Swapping side chains on a minibinder for a sulfurtransferase

The target is a sulfurtransferase from Xanthobacter autotrophicus.

Target sequence: GILDARFFSFYVGLEKRPNIAKAGHIPGATLFPFDANFAANGTYRPKEELARAYTAVGLGPQQTVAAYCNTAHVSAISWFVLHELLGYRDVMLYDGSMLAWSKHGLPV

Starting binder: QLTYREQKRRMRRRAARSPRYQALSPRQRRIYRYAMNRVLREVFGEADEDDDDEDEGFTEEDEEWGYREFVAIARQ

Here is the predicted structure of the unmutated complex.
Amino acid sequence: GILDARFFSFYVGLEKRPNIAKAGHIPGATLFPFDANFAANGTYRPKEELARAYTAVGLGPQQTVAAYCNTAHVSAISWFVLHELLGYRDVMLYDGSMLAWSKHGLPV
Amino acid sequence: QLTYREQKRRMRRRAARSPRYQALSPRQRRIYRYAMNRVLREVFGEADEDDDDEDEGFTEEDEEWGYREFVAIARQ
Repeated sequence: GILDARFFSFYVGLEKRPNIAKAGHIPGATLFPFDANFAANGTYRPKEELARAYTAVGLGPQQTVAAYCNTAHVSAISWFVLHELLGYRDVMLYDGSMLAWSKHGLPV
Repeated sequence: QLTYREQKRRMRRRAARSPRYQALSPRQRRIYRYAMNRVLREVFGEADEDDDDEDEGFTEEDEEWGYREFVAIARQ
């Protein structure tokens, strides 16, 4: 699977960063915004709650998952949650992020 | 359920055993630790006064490299 860790507005194409050629998301990417990992008090949610939430959007621990965002910083946080907290077997960062994907004219 | 300090210790031990980490220069190791600790602090909502990974004027490119390198080494 492909994980898009951006805000909903970026995922649906209502916003884009100025240096991104096209609005939207990588086709087939599952949205799970970075901030959805937080509880209301600002701490990260219990891992059991997170595991259920990621399952609800169609991801699972046996899938290969490539995470992306506008930067590697946010993607690395999502990687840590999936790989280190939830035990996903195979998680990586998508090297290009939206910047590289959109610059090469790839579909969105 | 591990705390920030326990996770930091666990991730440091994993890196120390990694040939890829062992090959990094001293400056690259500082960038790596900065990125790693930043991710852990944000996940756990904690900080350690004794962290020696304060921002040393790293560029955005250094930081981007650091996050990618952290994941590459840690995902082992």

Every structure and binding outcome here is a computer prediction, not a measurement.

Is a binder with R14K, L40V, V43I and R68S a predicted upgrade or downgrade on the template, the best design so far?

Result: A large downgrade, with no reliable pose. In the template, Arg14 and Arg68 form salt bridges with the target's Glu84 and Asp95, while Leu40 and Val43 lie against its Phe80. With four swaps together, none can be singled out.

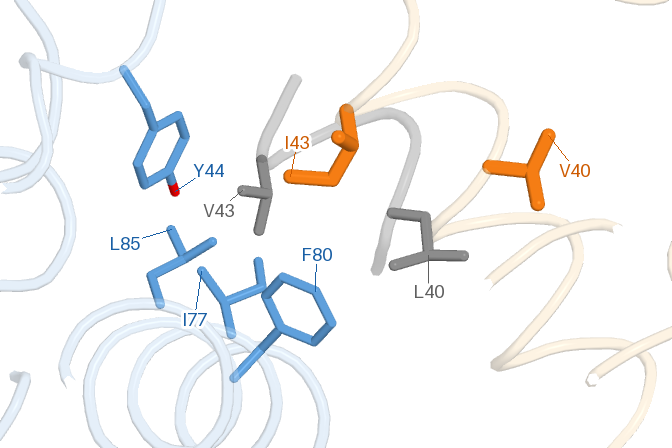
V43I and L40V on the template's pose near target Tyr44 and Phe80, with old side chains gray, new ones orange and target residues blue. Dashes in these pictures mark polar contacts in a single prediction; the description keeps to bonds found in a majority of the models.

Should the combination Q7R, R38E, F44L and E64D be avoided?

Result: Yes, predicted binding drops steeply, and the model cannot place the binder. The template's Gln7 and Phe44 touch target Phe80, Glu64 hydrogen-bonds to the backbone of target Ala72, and Arg38 only grazes target His73. Smaller side chains at 44 and 64 might fall short, but neither is tested alone.

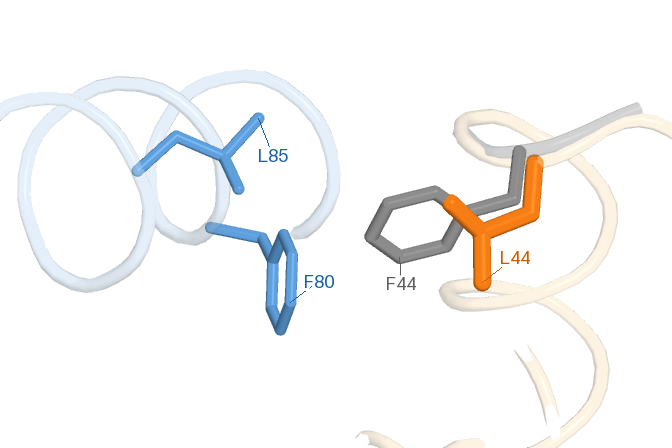
F44L on the template's pose, beside target Phe80 and Leu85.

Does M11I, in the binder's first helix, damage binding?

Result: It does; predicted binding suffers. Met11 only brushes the target's Phe80 and Glu84, whereas isoleucine rests on Phe80, and new contacts with target Tyr44 appear elsewhere. These gains leave the decline unexplained.

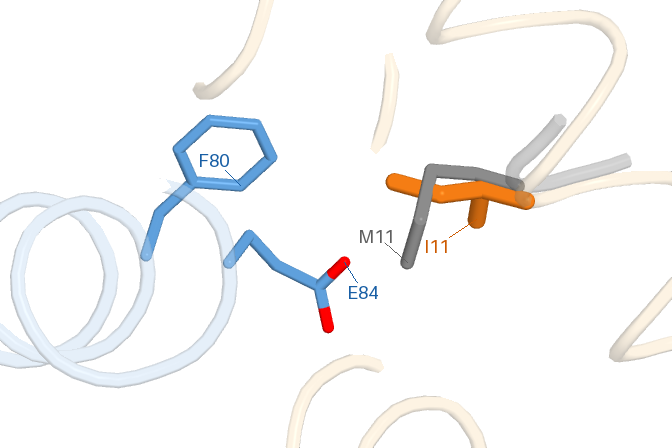
M11I beside target Phe80 and Glu84.

Do R14Y and V71I affect how the binder binds?

Result: They seem to: predicted binding weakens greatly, leaving no dependable pose. Tyrosine cannot reproduce Arg14's salt bridge to target Glu84. Val71, in the fourth helix, nestles against target Ala76, Trp79 and Leu93, where isoleucine may be too large. Either could be responsible.

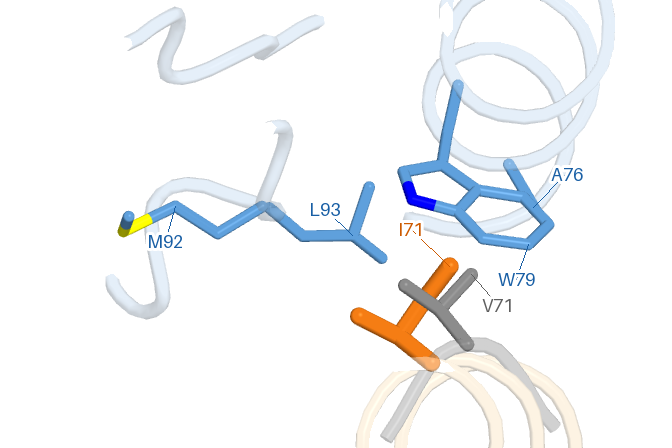
V71I on the template's pose, among target Ala76, Trp79 and Leu93.

True or false: do E64I and A74R leave binding much as it is?

Result: False; predicted binding deteriorates sharply, and the pose is uncertain. Isoleucine has no polar group to replace Glu64's hydrogen bond to target Ala72, and arginine puts a long, charged chain where little Ala74 meets target Trp79.

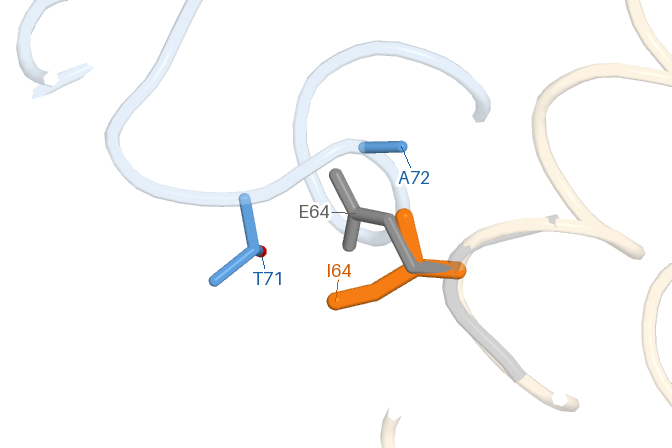
E64I on the template's pose, near target Thr71 and Ala72.

Do R14W, E42D, R68V and A74P make an upgrade or a downgrade?

Result: A large predicted downgrade, without a settled pose. The swaps remove the arginines that pair with target Glu84 and Asp95 and shorten Glu42, which lies on target His73 and Ile77. Proline may also disrupt the fourth helix.

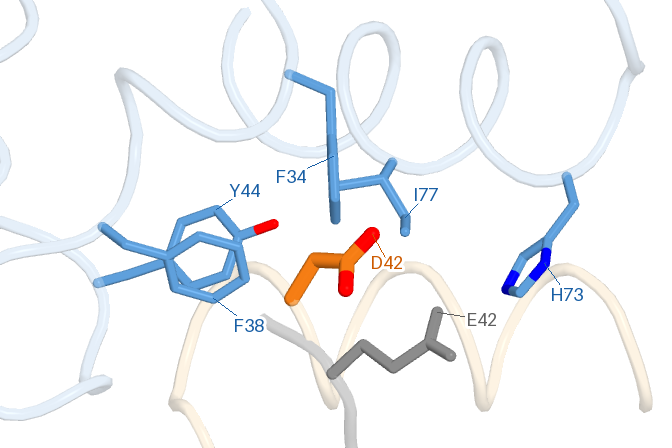
E42D on the template's pose, near target His73 and Ile77.

Should E42K, in the third helix, be avoided?

Result: No, it boosts predicted binding and becomes the template. Lysine keeps glutamate's contact with target Ile77 but trades His73 for Phe38. Its long hydrocarbon stem plausibly suits these nonpolar neighbors. Elsewhere, the binder's Gln1 and Phe44 reach target Tyr44 as Val43 leaves it. Arg68 loses its salt bridge to target Asp95, which therefore seems dispensable.

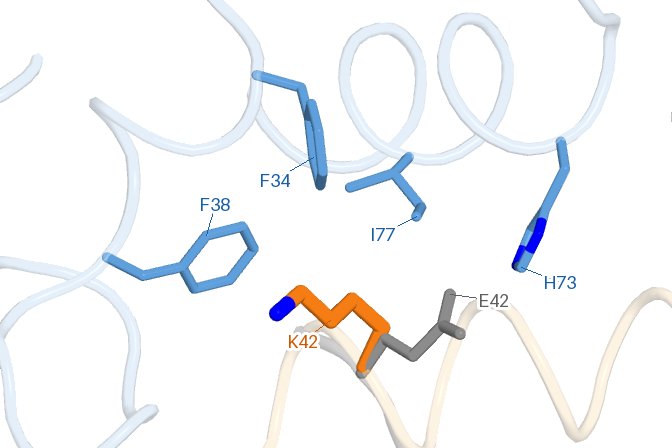
E42K among target Phe38, His73 and Ile77.

Do Q7A, I31R, V43L and V71L damage binding?

Result: They do; predicted binding suffers badly, and no convincing pose emerges. Ile31 has no lasting target contact, but Gln7 and Val43 touch target Phe80, and Val71 sits against target Trp79. Leucine may crowd either valine site, though the cause remains open.

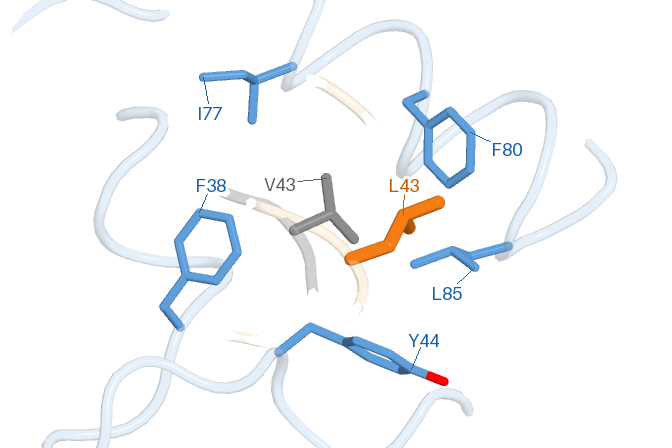
V43L on the template's pose, near target Tyr44 and Phe80.

Do R68M and R75L, both in the fourth helix, affect binding?

Result: They seem to: predicted binding weakens greatly. Met68 keeps the contact with target Ala72 and adds Leu93. Leu75 still meets target Trp79 and gains His83, but forfeits arginine's salt bridge to Asp90 and hydrogen bond to the Val91 backbone. The extra packing apparently cannot repay those polar losses, although the swaps are not separated.

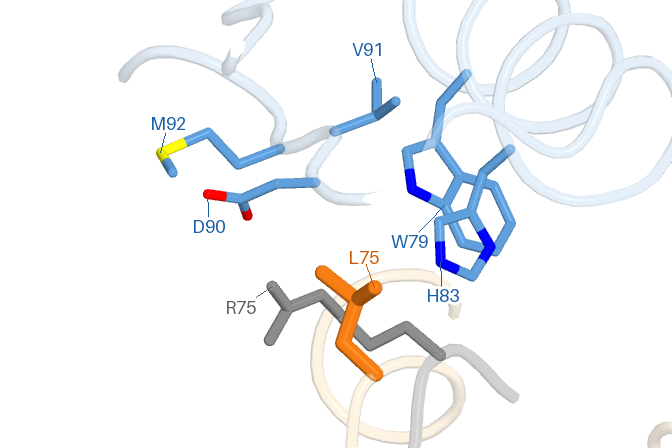
R75L near target Trp79, His83, Asp90 and Val91.

True or false: does E64F change binding very little?

Result: False; predicted binding collapses, and the binder finds no clear position. Glu64 lies against the target's Thr71 and Ala72 and hydrogen-bonds to the latter's backbone. This lone swap suggests that a bulky nonpolar ring fits poorly there.

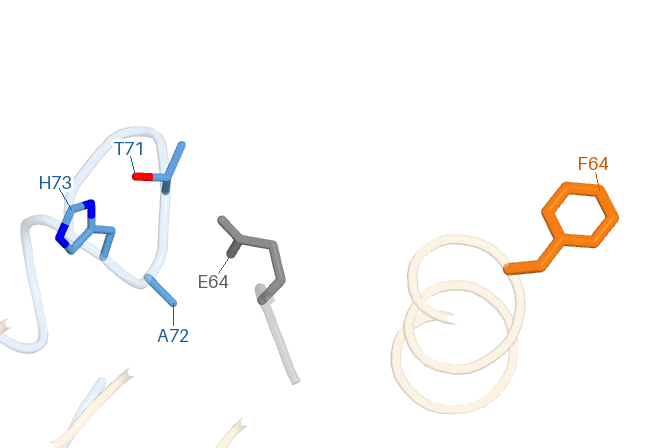
E64F on the template's pose, near target Thr71, Ala72 and His73.

Are R10E and F44W an upgrade or a downgrade?

Result: A predicted downgrade. Reversing the charge at binder position 10 breaks a salt bridge with target Glu84. Trp44 keeps the contact with target Phe80 but loses Tyr44. Either loss may matter, even though Val43 returns to target Tyr44 and Arg68 to target Asp95.

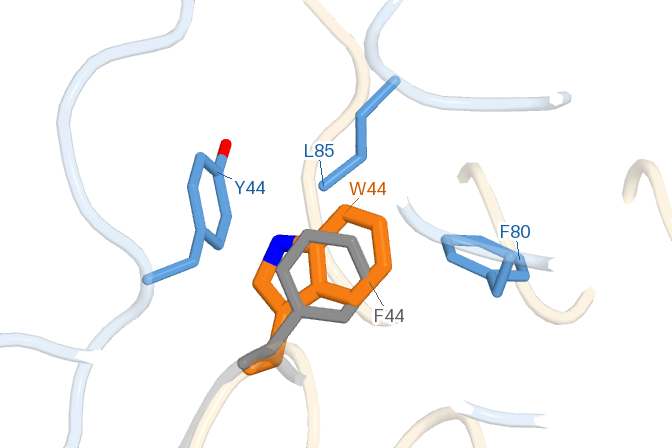
F44W near target Tyr44, Phe80 and Leu85.

Should Y32F, E69H, I73Y and R75L together be avoided?

Result: Yes, predicted binding drops steeply, with no trustworthy pose. Of the binder residues replaced, only Arg75 consistently touches the target. Losing its bonds to target Asp90 and Val91 is the natural suspect, but the other swaps could disturb the binder's fold.

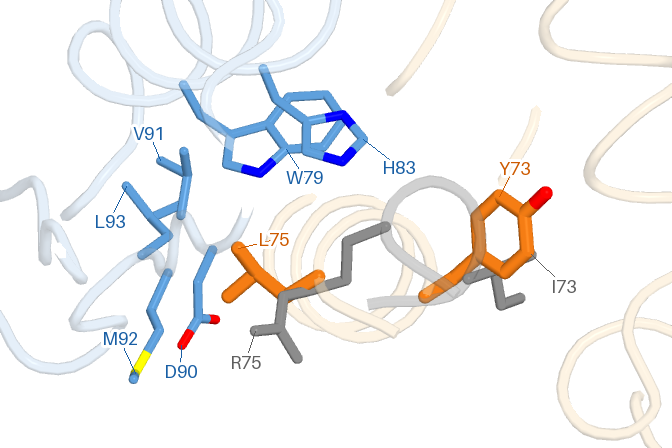
R75L and I73Y on the template's pose, near target Trp79, Asp90 and Val91.

Does K42I damage binding?

Result: It does; predicted binding suffers heavily. Isoleucine keeps target Ile77 but gives up Phe38 for His73 and Ala76. The pose shifts, and the binder's Gln1 loses target Tyr44. Being nonpolar is apparently not enough here; length and flexibility may count for more.

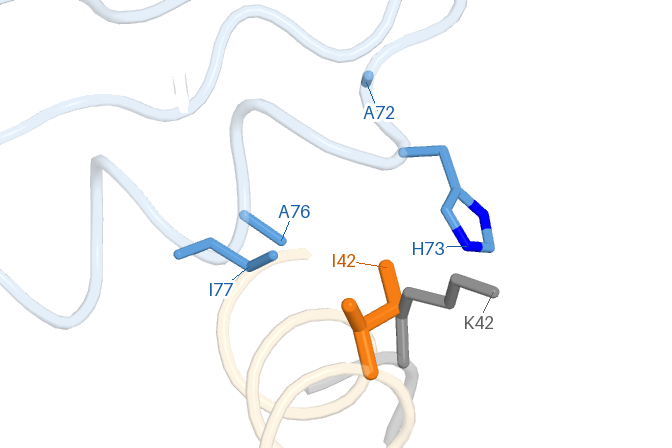
K42I near target His73, Ala76 and Ile77, with the old binder laid onto the new pose.

Does R75Q affect how the binder binds?

Result: It seems to: predicted binding weakens greatly, and the pose is undetermined. Glutamine can donate hydrogen bonds, but it is shorter than arginine and cannot form the salt bridge to target Asp90. Nothing else changes, so binder position 75 is evidently sensitive.

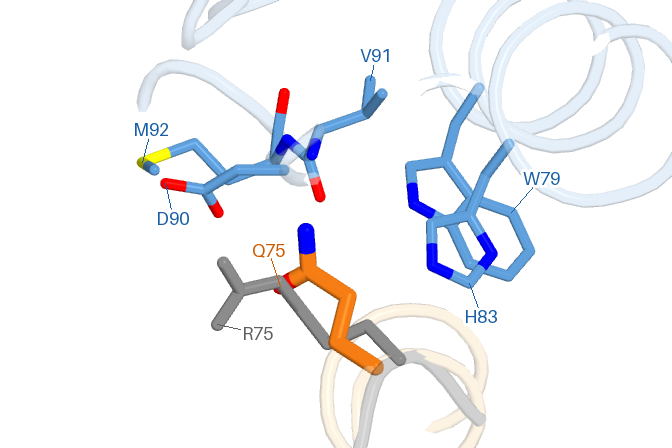
R75Q on the template's pose, near target Trp79, Asp90 and Val91.

True or false: do E64D and R75N change binding very little?

Result: True, as predicted, and the template stays. Asp64 loses its hydrogen bond and only skims target Ala72. Asn75 gives up target Asp90, yet keeps the Val91 backbone bond and Trp79 packing, and adds hydrogen bonds to Trp79 and His83. These may compensate, so the salt bridge seems replaceable when a polar group fits well. Why glutamine fails to do likewise is unclear.

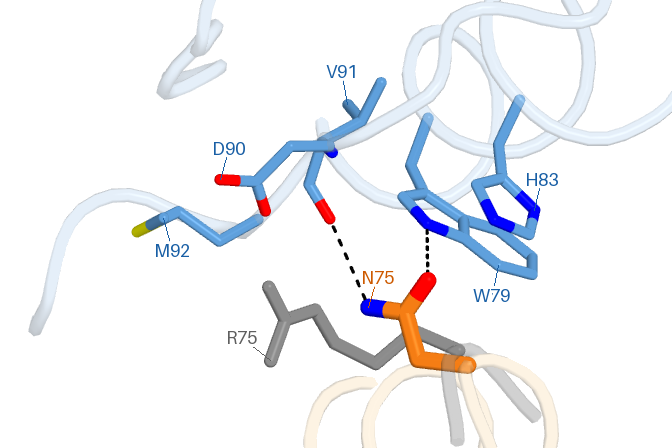
R75N among target Trp79, His83, Asp90 and Val91.

Are Q1D and R10K an upgrade or a downgrade?

Result: A predicted upgrade, and the new template. At the binder's N-terminus, Asp1 exchanges glutamine's contacts with target Tyr44 for a salt bridge to Lys47. Lys10 preserves the bridge to target Glu84. Val43 also regains target Tyr44, and Arg75 reaches target Met92. The added charge pair may help, but the swaps share the credit.

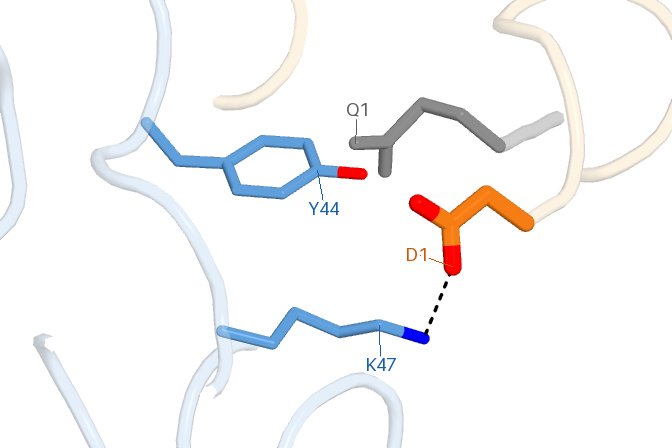
Q1D near target Tyr44 and Lys47.

Should L40V, K42R, F44Y and E69M together be avoided?

Result: No, they boost predicted binding and are all carried forward. Val40 still touches target Phe80. Arg42 keeps target Phe38 and Ile77 and adds a hydrogen bond to the backbone of target Gly42. The binder's Tyr44 leaves target Phe80, stays against target Tyr44, and bonds through its backbone to target Thr43. Met69 makes no lasting contact. A firmer hold on this target loop may explain the gain, though no swap is isolated.

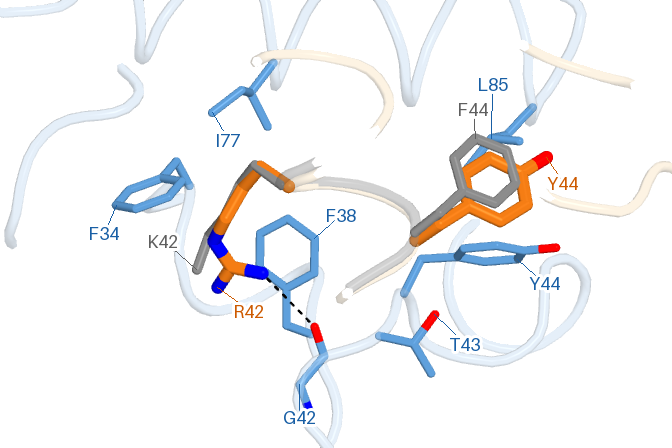
K42R and F44Y near target Phe38, Gly42, Thr43 and Tyr44.

This last design is the best overall, with a confidently modelled interface and far better predicted binding than the start. It carries Q1D, R10K, L40V, E42R, F44Y and E69M.

Final binder: DLTYREQKRKMRRRAARSPRYQALSPRQRRIYRYAMNRVVRRVYGEADEDDDDEDEGFTEEDEEWGYRMFVAIARQ

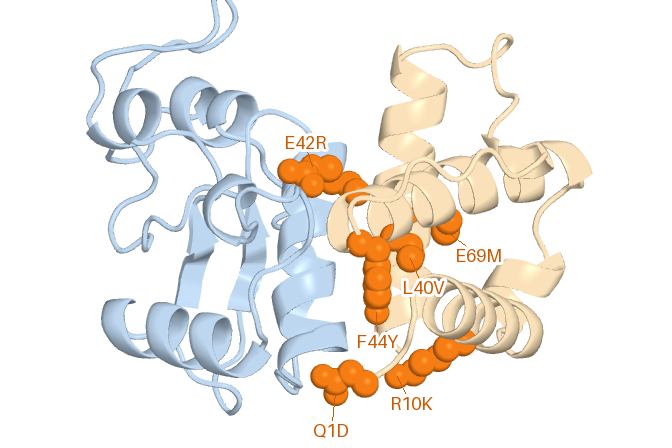
The final complex, with the target pale blue, the binder pale orange and side chains that differ from the start as orange spheres.

The predictions favor nonpolar cover for the target's Ala76, Ile77, Trp79 and Phe80, supplied mainly by binder valines 39, 40, 43 and 71, with Tyr67, Phe70 and Ala74. At binder position 42 they favor a long, positive side chain that reaches target Phe38, and at 44 phenylalanine or tyrosine.

Around that core, they favor matched charges: binder Asp1 for target Lys47, positive residues at 10 and 14 for target Glu84, and Arg75 for target Asp90 and the Val91 backbone. Binder position 64 seems to want an acidic side chain. Aspartate there and asparagine at 75 are tolerated together.

The predictions argue against isoleucine at binder positions 11 and 42, phenylalanine at 64 and glutamine at 75. Leucine at 75, glutamate at 10 and larger residues at 43, 71 or 74 also look risky, though these appear only alongside other swaps.